Biochemist: What surface does this nanobody cover on its target, a YdhG-like domain-containing protein from Campylobacterota?

Target: MQFDKDMNSNQAELFLEVRDFIILQIEKQGLHVKEKFSENITSYFSEEYQSGFCYLITKDDYVHIGWFRGAKFYDKIDLLFGKGKTIRGQKVTILDEIQKEAISFYIKQTEILLIENDKIQKTKQLLKGK

Starting nanobody: QVQLVESGGGLVQAGDSLRLACAASGITGSIFIMGWFRQAPGKEREYIARINLGTGRTYYADSVKGRYTISRDNAKNTAYLQMNSLKPEDTANYYCAARTYSRLGNTVSITEYWGQGTQVTVSS

The two are predicted to dock like this:
Amino acid sequence: MQFDKDMNSNQAELFLEVRDFIILQIEKQGLHVKEKFSENITSYFSEEYQSGFCYLITKDDYVHIGWFRGAKFYDKIDLLFGKGKTIRGQKVTILDEIQKEAISFYIKQTEILLIENDKIQKTKQLLKGK
Amino acid sequence: QVQLVESGGGLVQAGDSLRLACAASGITGSIFIMGWFRQAPGKEREYIARINLGTGRTYYADSVKGRYTISRDNAKNTAYLQMNSLKPEDTANYYCAARTYSRLGNTVSITEYWGQGTQVTVSS
């Protein structure tokens, strides 16, 4: 699993700092976090919405955060990169106050999008029938 | 049950060297960091050195950089601290610490263990 590779990497301590901060920020929104392990990434999901916030992976010199809905964020902090249809990356070399503010803001942006999607799904079910 | 046992402390003169060892036993997860703290009388604990057991990467506090070397023997779950050019200011109780992780299905446990300490006294 990728988690074991991250824990055996040079960035293991930074990885845990970023991981713990993400979990804390999601829980501050009143949500229960599910951590999902795969061979390629470790991902963070809301149990309430059954939908993901982000994934983590270590690189040689930083921790990479992949925001699943990052393409839809209002990125006022301007830390996101990538050109994909939905996902945006964030490069964390140190978990300073700027990075913490960004992570907190992107978690809130994700929650807004999850709430909106939930409303859309409920509306679709009402339109299909009674 | 996890135990960290420090050894190699003692009384030495300024300019001398000492080698501390920290042997970990009873590990139920994976140790990913081992390190050393010290605490002089009336002072806060100082994190002085650590080593990543997966990669061998090291960190040193400025107070000991260039004089201390941390190393590992993963086969023995042991970390060593080579202390050279000792000064009276290095007099302290030296504590080994280890951080472990385990992953059981969807649950991760991160745990930190501490040794009992070994005294190092450097006379002028």

Structural biologist: It covers a helical region from Phe3 to Arg19, including a loop at Ser9 and Asn10, plus strand residues Glu35 and Phe37. Numbering runs sequentially along each chain, with no antibody scheme. All structures and effects here come from a model's assessment of the interface, not from measurement.

Biochemist: The nanobody's Gly54, in CDR2, only grazes the target's Asn8. What does Gly54Ser do?

Structural biologist: Predicted binding is improved, and this design becomes the parent. Serine rests against Asn8 and hydrogen-bonds to it, which probably explains the gain.

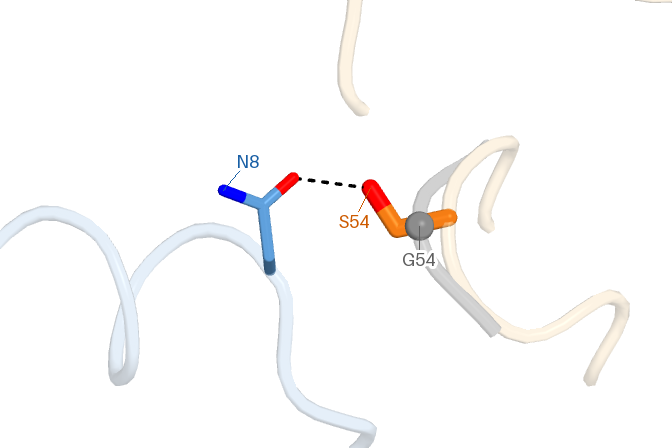
Gly54Ser beside Asn8, with the old side chain gray, the new one orange and target residues blue. The close-ups each come from a single predicted structure, whose polar contacts are dashed; some don't hold up in repeat predictions, and the text doesn't count them.

Biochemist: Arg50 forms a salt bridge with the target's Glu13. What about Arg50Leu?

Structural biologist: It scores below the parent. Leucine makes no lasting contact, and although the nanobody's Arg99 now pairs with Glu13, that apparently fails to compensate.

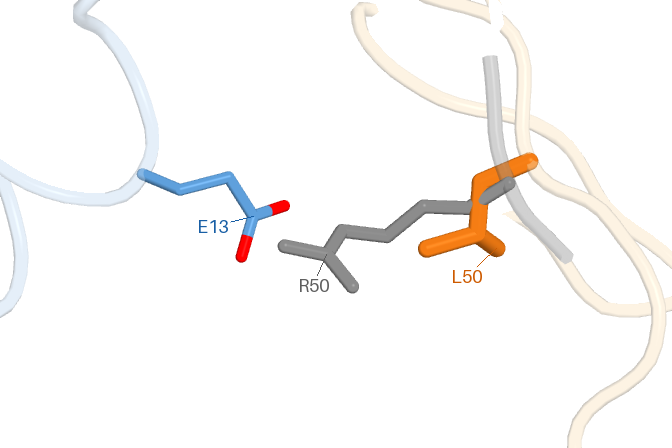
Arg50Leu beside target Glu13.

Biochemist: Arg57 lies against the target's Asn10. And Arg57Lys?

Structural biologist: Predicted binding is essentially unchanged, so the parent stays. Lysine, also long and positive, keeps that contact.

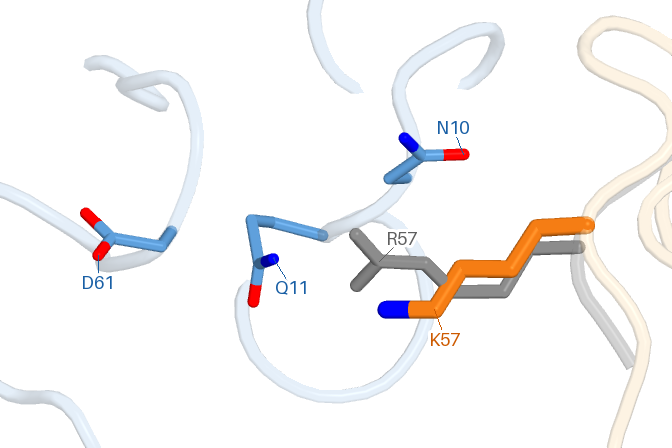
Arg57Lys with target Asn10, Gln11 and Asp61.

Biochemist: In CDR3, Arg103 touches the target's Met1, Phe3 and Phe37 and pairs with Asp4. Thr107 brushes Phe37, while Val108 meets Phe3, Arg19 and Phe37. How do Arg103Lys, Thr107Glu and Val108Gln fare together?

Structural biologist: Predicted binding is greatly reduced, and the model cannot place the nanobody reliably. More polar side chains may suit this aromatic patch poorly, but no single mutation can be blamed.

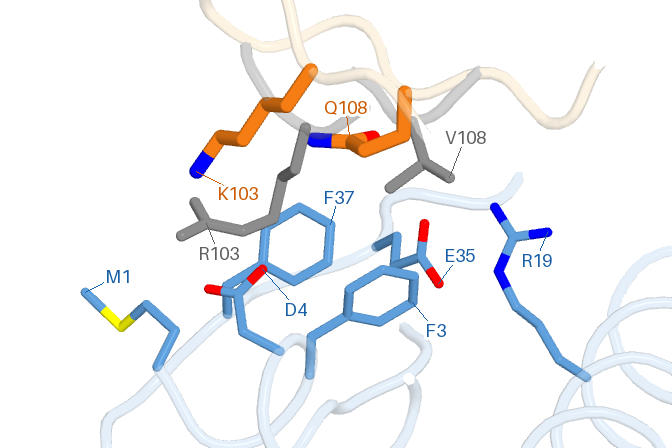
Val108Gln and Arg103Lys overlaid on the parent's pose, near target Phe3, Asp4, Arg19 and Phe37.

Biochemist: Ile33 touches the target's Glu13, and Asn52 hydrogen-bonds to its Ser9 backbone. What if Ile33Leu and Asn52Gln accompany Arg103Val?

Structural biologist: The combination is predicted to be harmless, but is not kept. Leu33 still meets Glu13, Gln52 bonds to the Met7 and Ser9 backbones, and Val103 retains both phenylalanines. The nanobody's Tyr101 gains a hydrogen bond to Asn8. Either the Asp4 salt bridge is dispensable or these gains offset its loss.

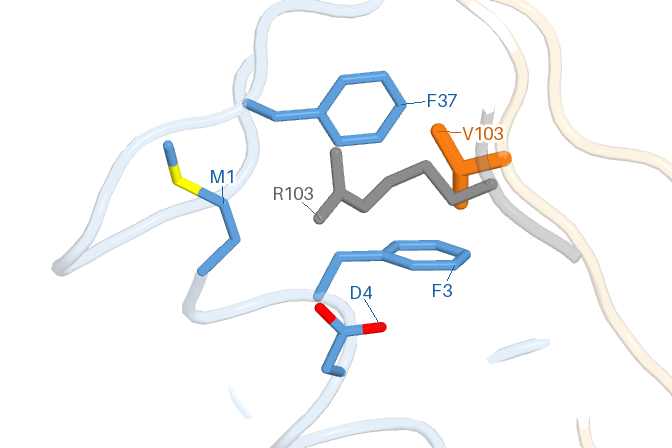
Arg103Val with target Met1, Phe3, Asp4 and Phe37.

Biochemist: Tyr101 sits against the target's Phe3 and Met7 and hydrogen-bonds to Asp4, while Ser54 bonds to Asn8. What about Ser54Glu, Tyr101His and Arg103Lys?

Structural biologist: That design is far less likely to bind, by the model. No dependable arrangement emerges, so contacts cannot tell us why.

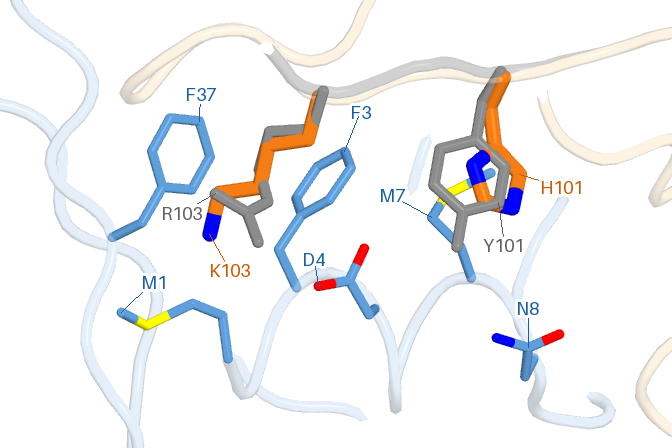
Tyr101His and Arg103Lys overlaid on the parent's pose, near target Phe3, Asp4, Met7 and Phe37.

Biochemist: And Ser54Tyr alone, replacing the serine bonded to Asn8?

Structural biologist: It is predicted to be harmful. Tyrosine touches Asn8 without the hydrogen bond, and its ring may be too bulky here.

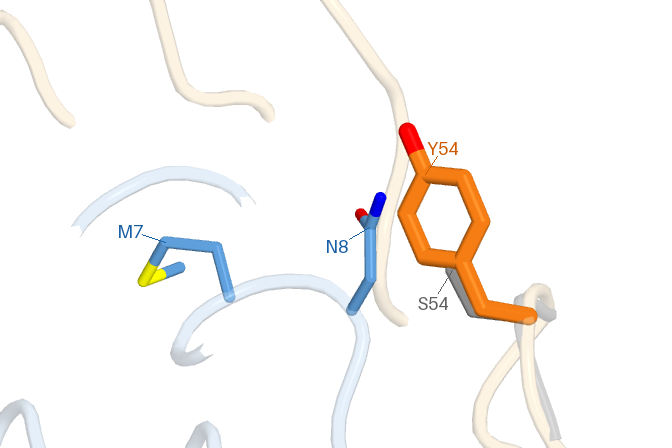
Ser54Tyr beside target Met7 and Asn8.

Biochemist: What does Asn52Leu do, where asparagine bonds to the target's Ser9 backbone?

Structural biologist: It scores above the parent and is carried forward alongside Ser54. Leucine trades that bond for packing against Asn10, and the nanobody's Asn106 now meets Phe37. A snug fit against the loop may be worth more than a hydrogen bond that competes with water.

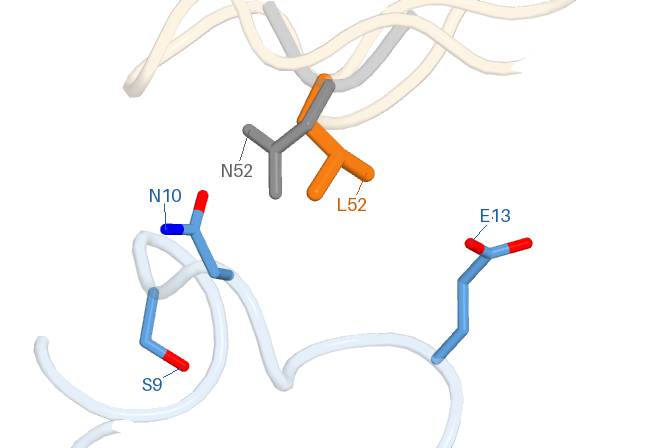
Asn52Leu with target Ser9, Asn10 and Glu13.

Biochemist: Arg57 still meets Asn10, Arg103 covers the aromatic patch, and the nanobody's Leu104 has no stable target contact. What about Arg57Lys, Arg103Ile and Leu104Ile?

Structural biologist: Predicted binding is about the same, and the parent stands. Lys57 keeps Asn10, and Ile104 remains uninvolved. Ile103 loses Met1 and Asp4 but holds Phe3 and Phe37, suggesting that hydrophobic contact can suffice.

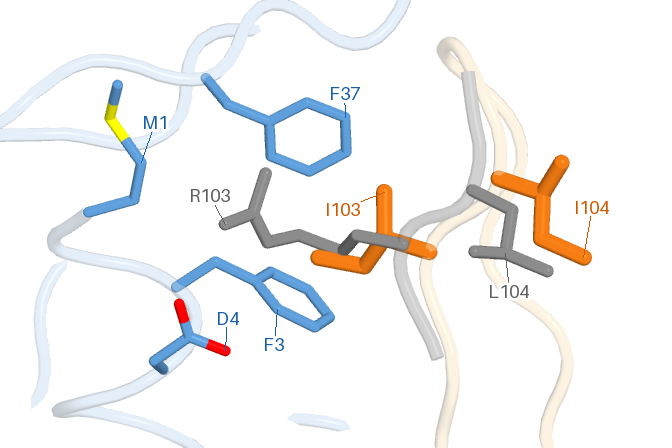
Arg103Ile and Leu104Ile with target Met1, Phe3, Asp4 and Phe37.

Biochemist: How about Arg103Ala, at that same arginine spanning Met1, Asp4 and the phenylalanines?

Structural biologist: It scores far below the parent. Alanine reaches only Phe3, and Ser54's hydrogen bond shifts to the Asn8 backbone. The valine and isoleucine designs also lack the salt bridge, so lost packing against Phe37 is the likelier cause.

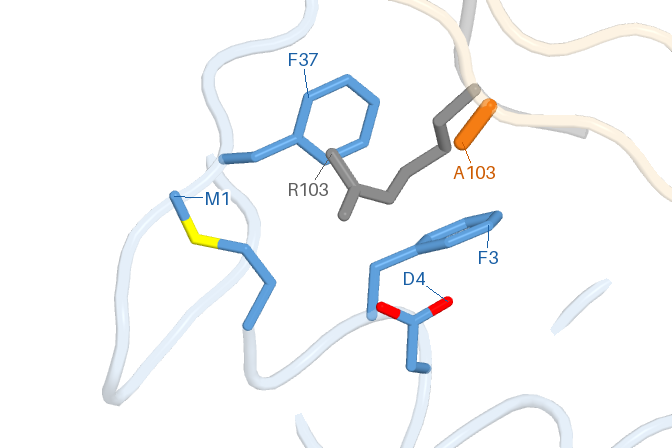
Arg103Ala with target Met1, Phe3, Asp4 and Phe37.

Biochemist: Suppose Arg103Ile and Leu104Ile come with Ser54Gly, reverting the serine that bonds to Asn8?

Structural biologist: Together they are predicted to be helpful, giving a new parent. Ile103 lies against both phenylalanines, Ile104 has no lasting contact, and Gly54 hardly reaches Asn8. These contacts don't explain the gain, and no mutation earns individual credit, but serine's hydrogen bond appears unnecessary in this setting.

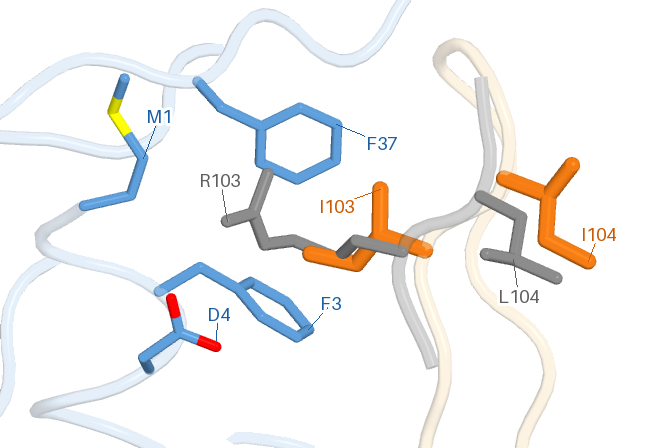
Arg103Ile and Leu104Ile near target Met1, Phe3, Asp4 and Phe37.

Biochemist: Leu52 and Arg57 both touch the target's Asn10, and Val108 sits among Phe3, Arg19 and Phe37. What of Leu52Asn, Arg57Leu and Val108Tyr?

Structural biologist: Predicted binding is sharply reduced, with no trustworthy placement. Tyrosine may crowd valine's site, and Leu52Asn undoes an earlier gain, but the effects cannot be separated.

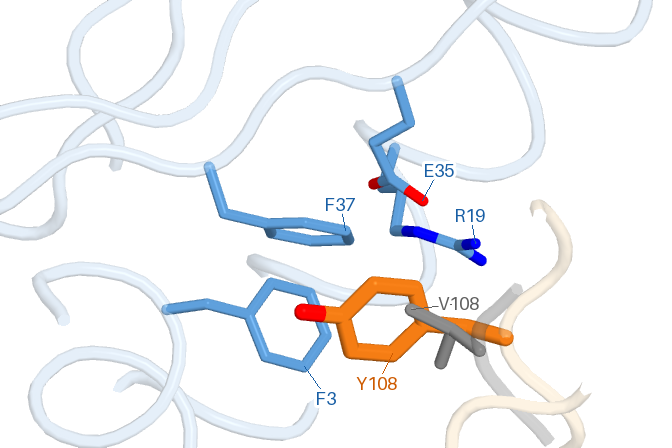
Val108Tyr overlaid on the parent's pose, near target Phe3, Arg19, Glu35 and Phe37.

Biochemist: What about Tyr101His alone, where tyrosine meets the target's Phe3, Met7 and Asp4?

Structural biologist: The design is less likely to bind, by the model. Histidine keeps Phe3 and Met7 but loses the Asp4 hydrogen bond, probably because it lacks tyrosine's reach.

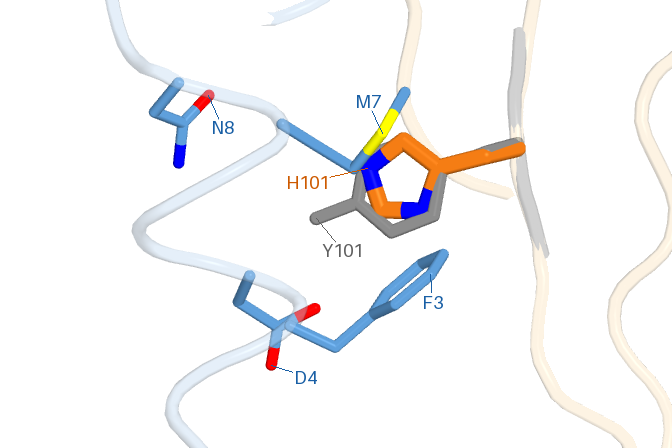
Tyr101His with target Phe3, Asp4, Met7 and Asn8.

Biochemist: Along the target's loop, Leu52 touches Asn10, Gly54 skims Asn8, and Thr55 contacts Ser9 and hydrogen-bonds to Asn10. How do Leu52Phe, Gly54Asp and Thr55Ser fare?

Structural biologist: They score far below the parent, leaving the binding geometry uncertain. Added bulk, a new charge or threonine's missing methyl could each disturb the fit.

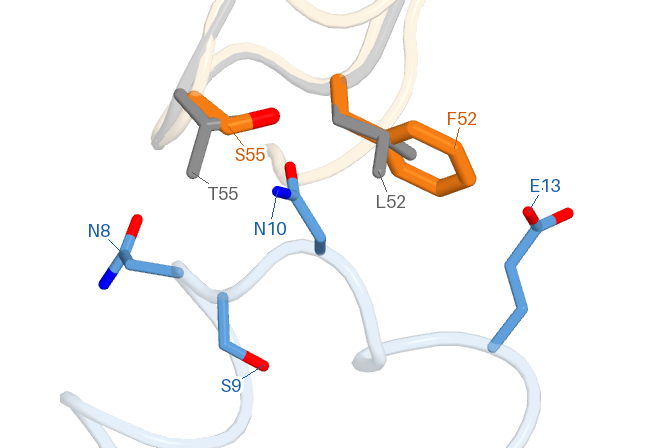
Leu52Phe and Thr55Ser overlaid on the parent's pose, near target Asn8, Ser9, Asn10 and Glu13.

Biochemist: Phe32, in CDR1, rests on the target's Met7 and Leu16. What about Phe32Met, with Gly54Asp beside Asn8 and Tyr101Phe at Asp4's partner?

Structural biologist: The set is predicted to be very harmful, and the model settles on no convincing complex. Phenylalanine lacks the hydroxyl that bonds to Asp4, though either other mutation could contribute.

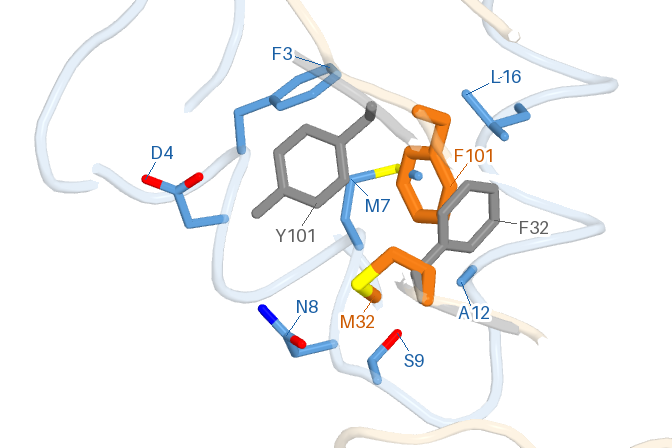
Tyr101Phe and Phe32Met overlaid on the parent's pose, near target Phe3, Asp4, Met7 and Leu16.

Biochemist: Which design comes out best?

Structural biologist: The one carrying Asn52Leu, Arg103Ile and Leu104Ile, with position 54 back to glycine. It scores far above the start, with a confidently predicted interface.

Its sequence: QVQLVESGGGLVQAGDSLRLACAASGITGSIFIMGWFRQAPGKEREYIARILLGTGRTYYADSVKGRYTISRDNAKNTAYLQMNSLKPEDTANYYCAARTYSIIGNTVSITEYWGQGTQVTVSS

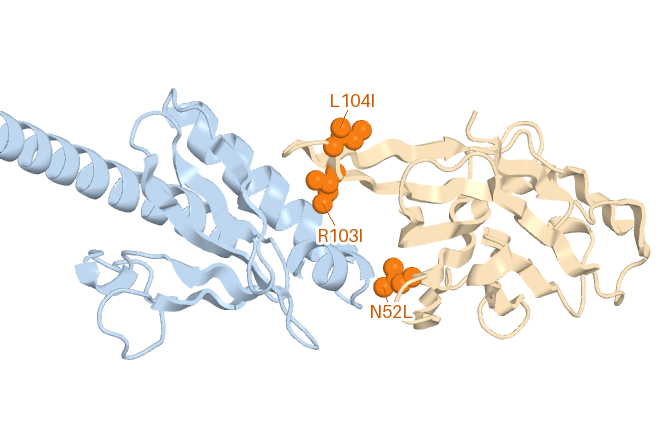
The final complex, with the target pale blue, the nanobody pale orange and side chains differing from the start as orange spheres.

Biochemist: So what does this target want from a binder?

Structural biologist: The predictions favor hydrophobic cover for the target's Phe3 and Phe37, from Val108 and a residue at 103, such as isoleucine, that reaches both rings. They also favor partners for its acids: Tyr101 for Asp4 and Arg50 for Glu13. Against its Asn10, leucine suits position 52, alongside Thr55 and either arginine or lysine at 57. The nanobody's Phe32 and Ile110 cover Leu16, although these, like Thr55 and Val108, are never changed alone.

The model disfavors alanine at 103, histidine at 101, leucine at 50 and tyrosine at 54, where small residues do best. Acids at 54, lysine at 103, and glutamine or tyrosine at 108 also merit caution, though that evidence comes only from combinations.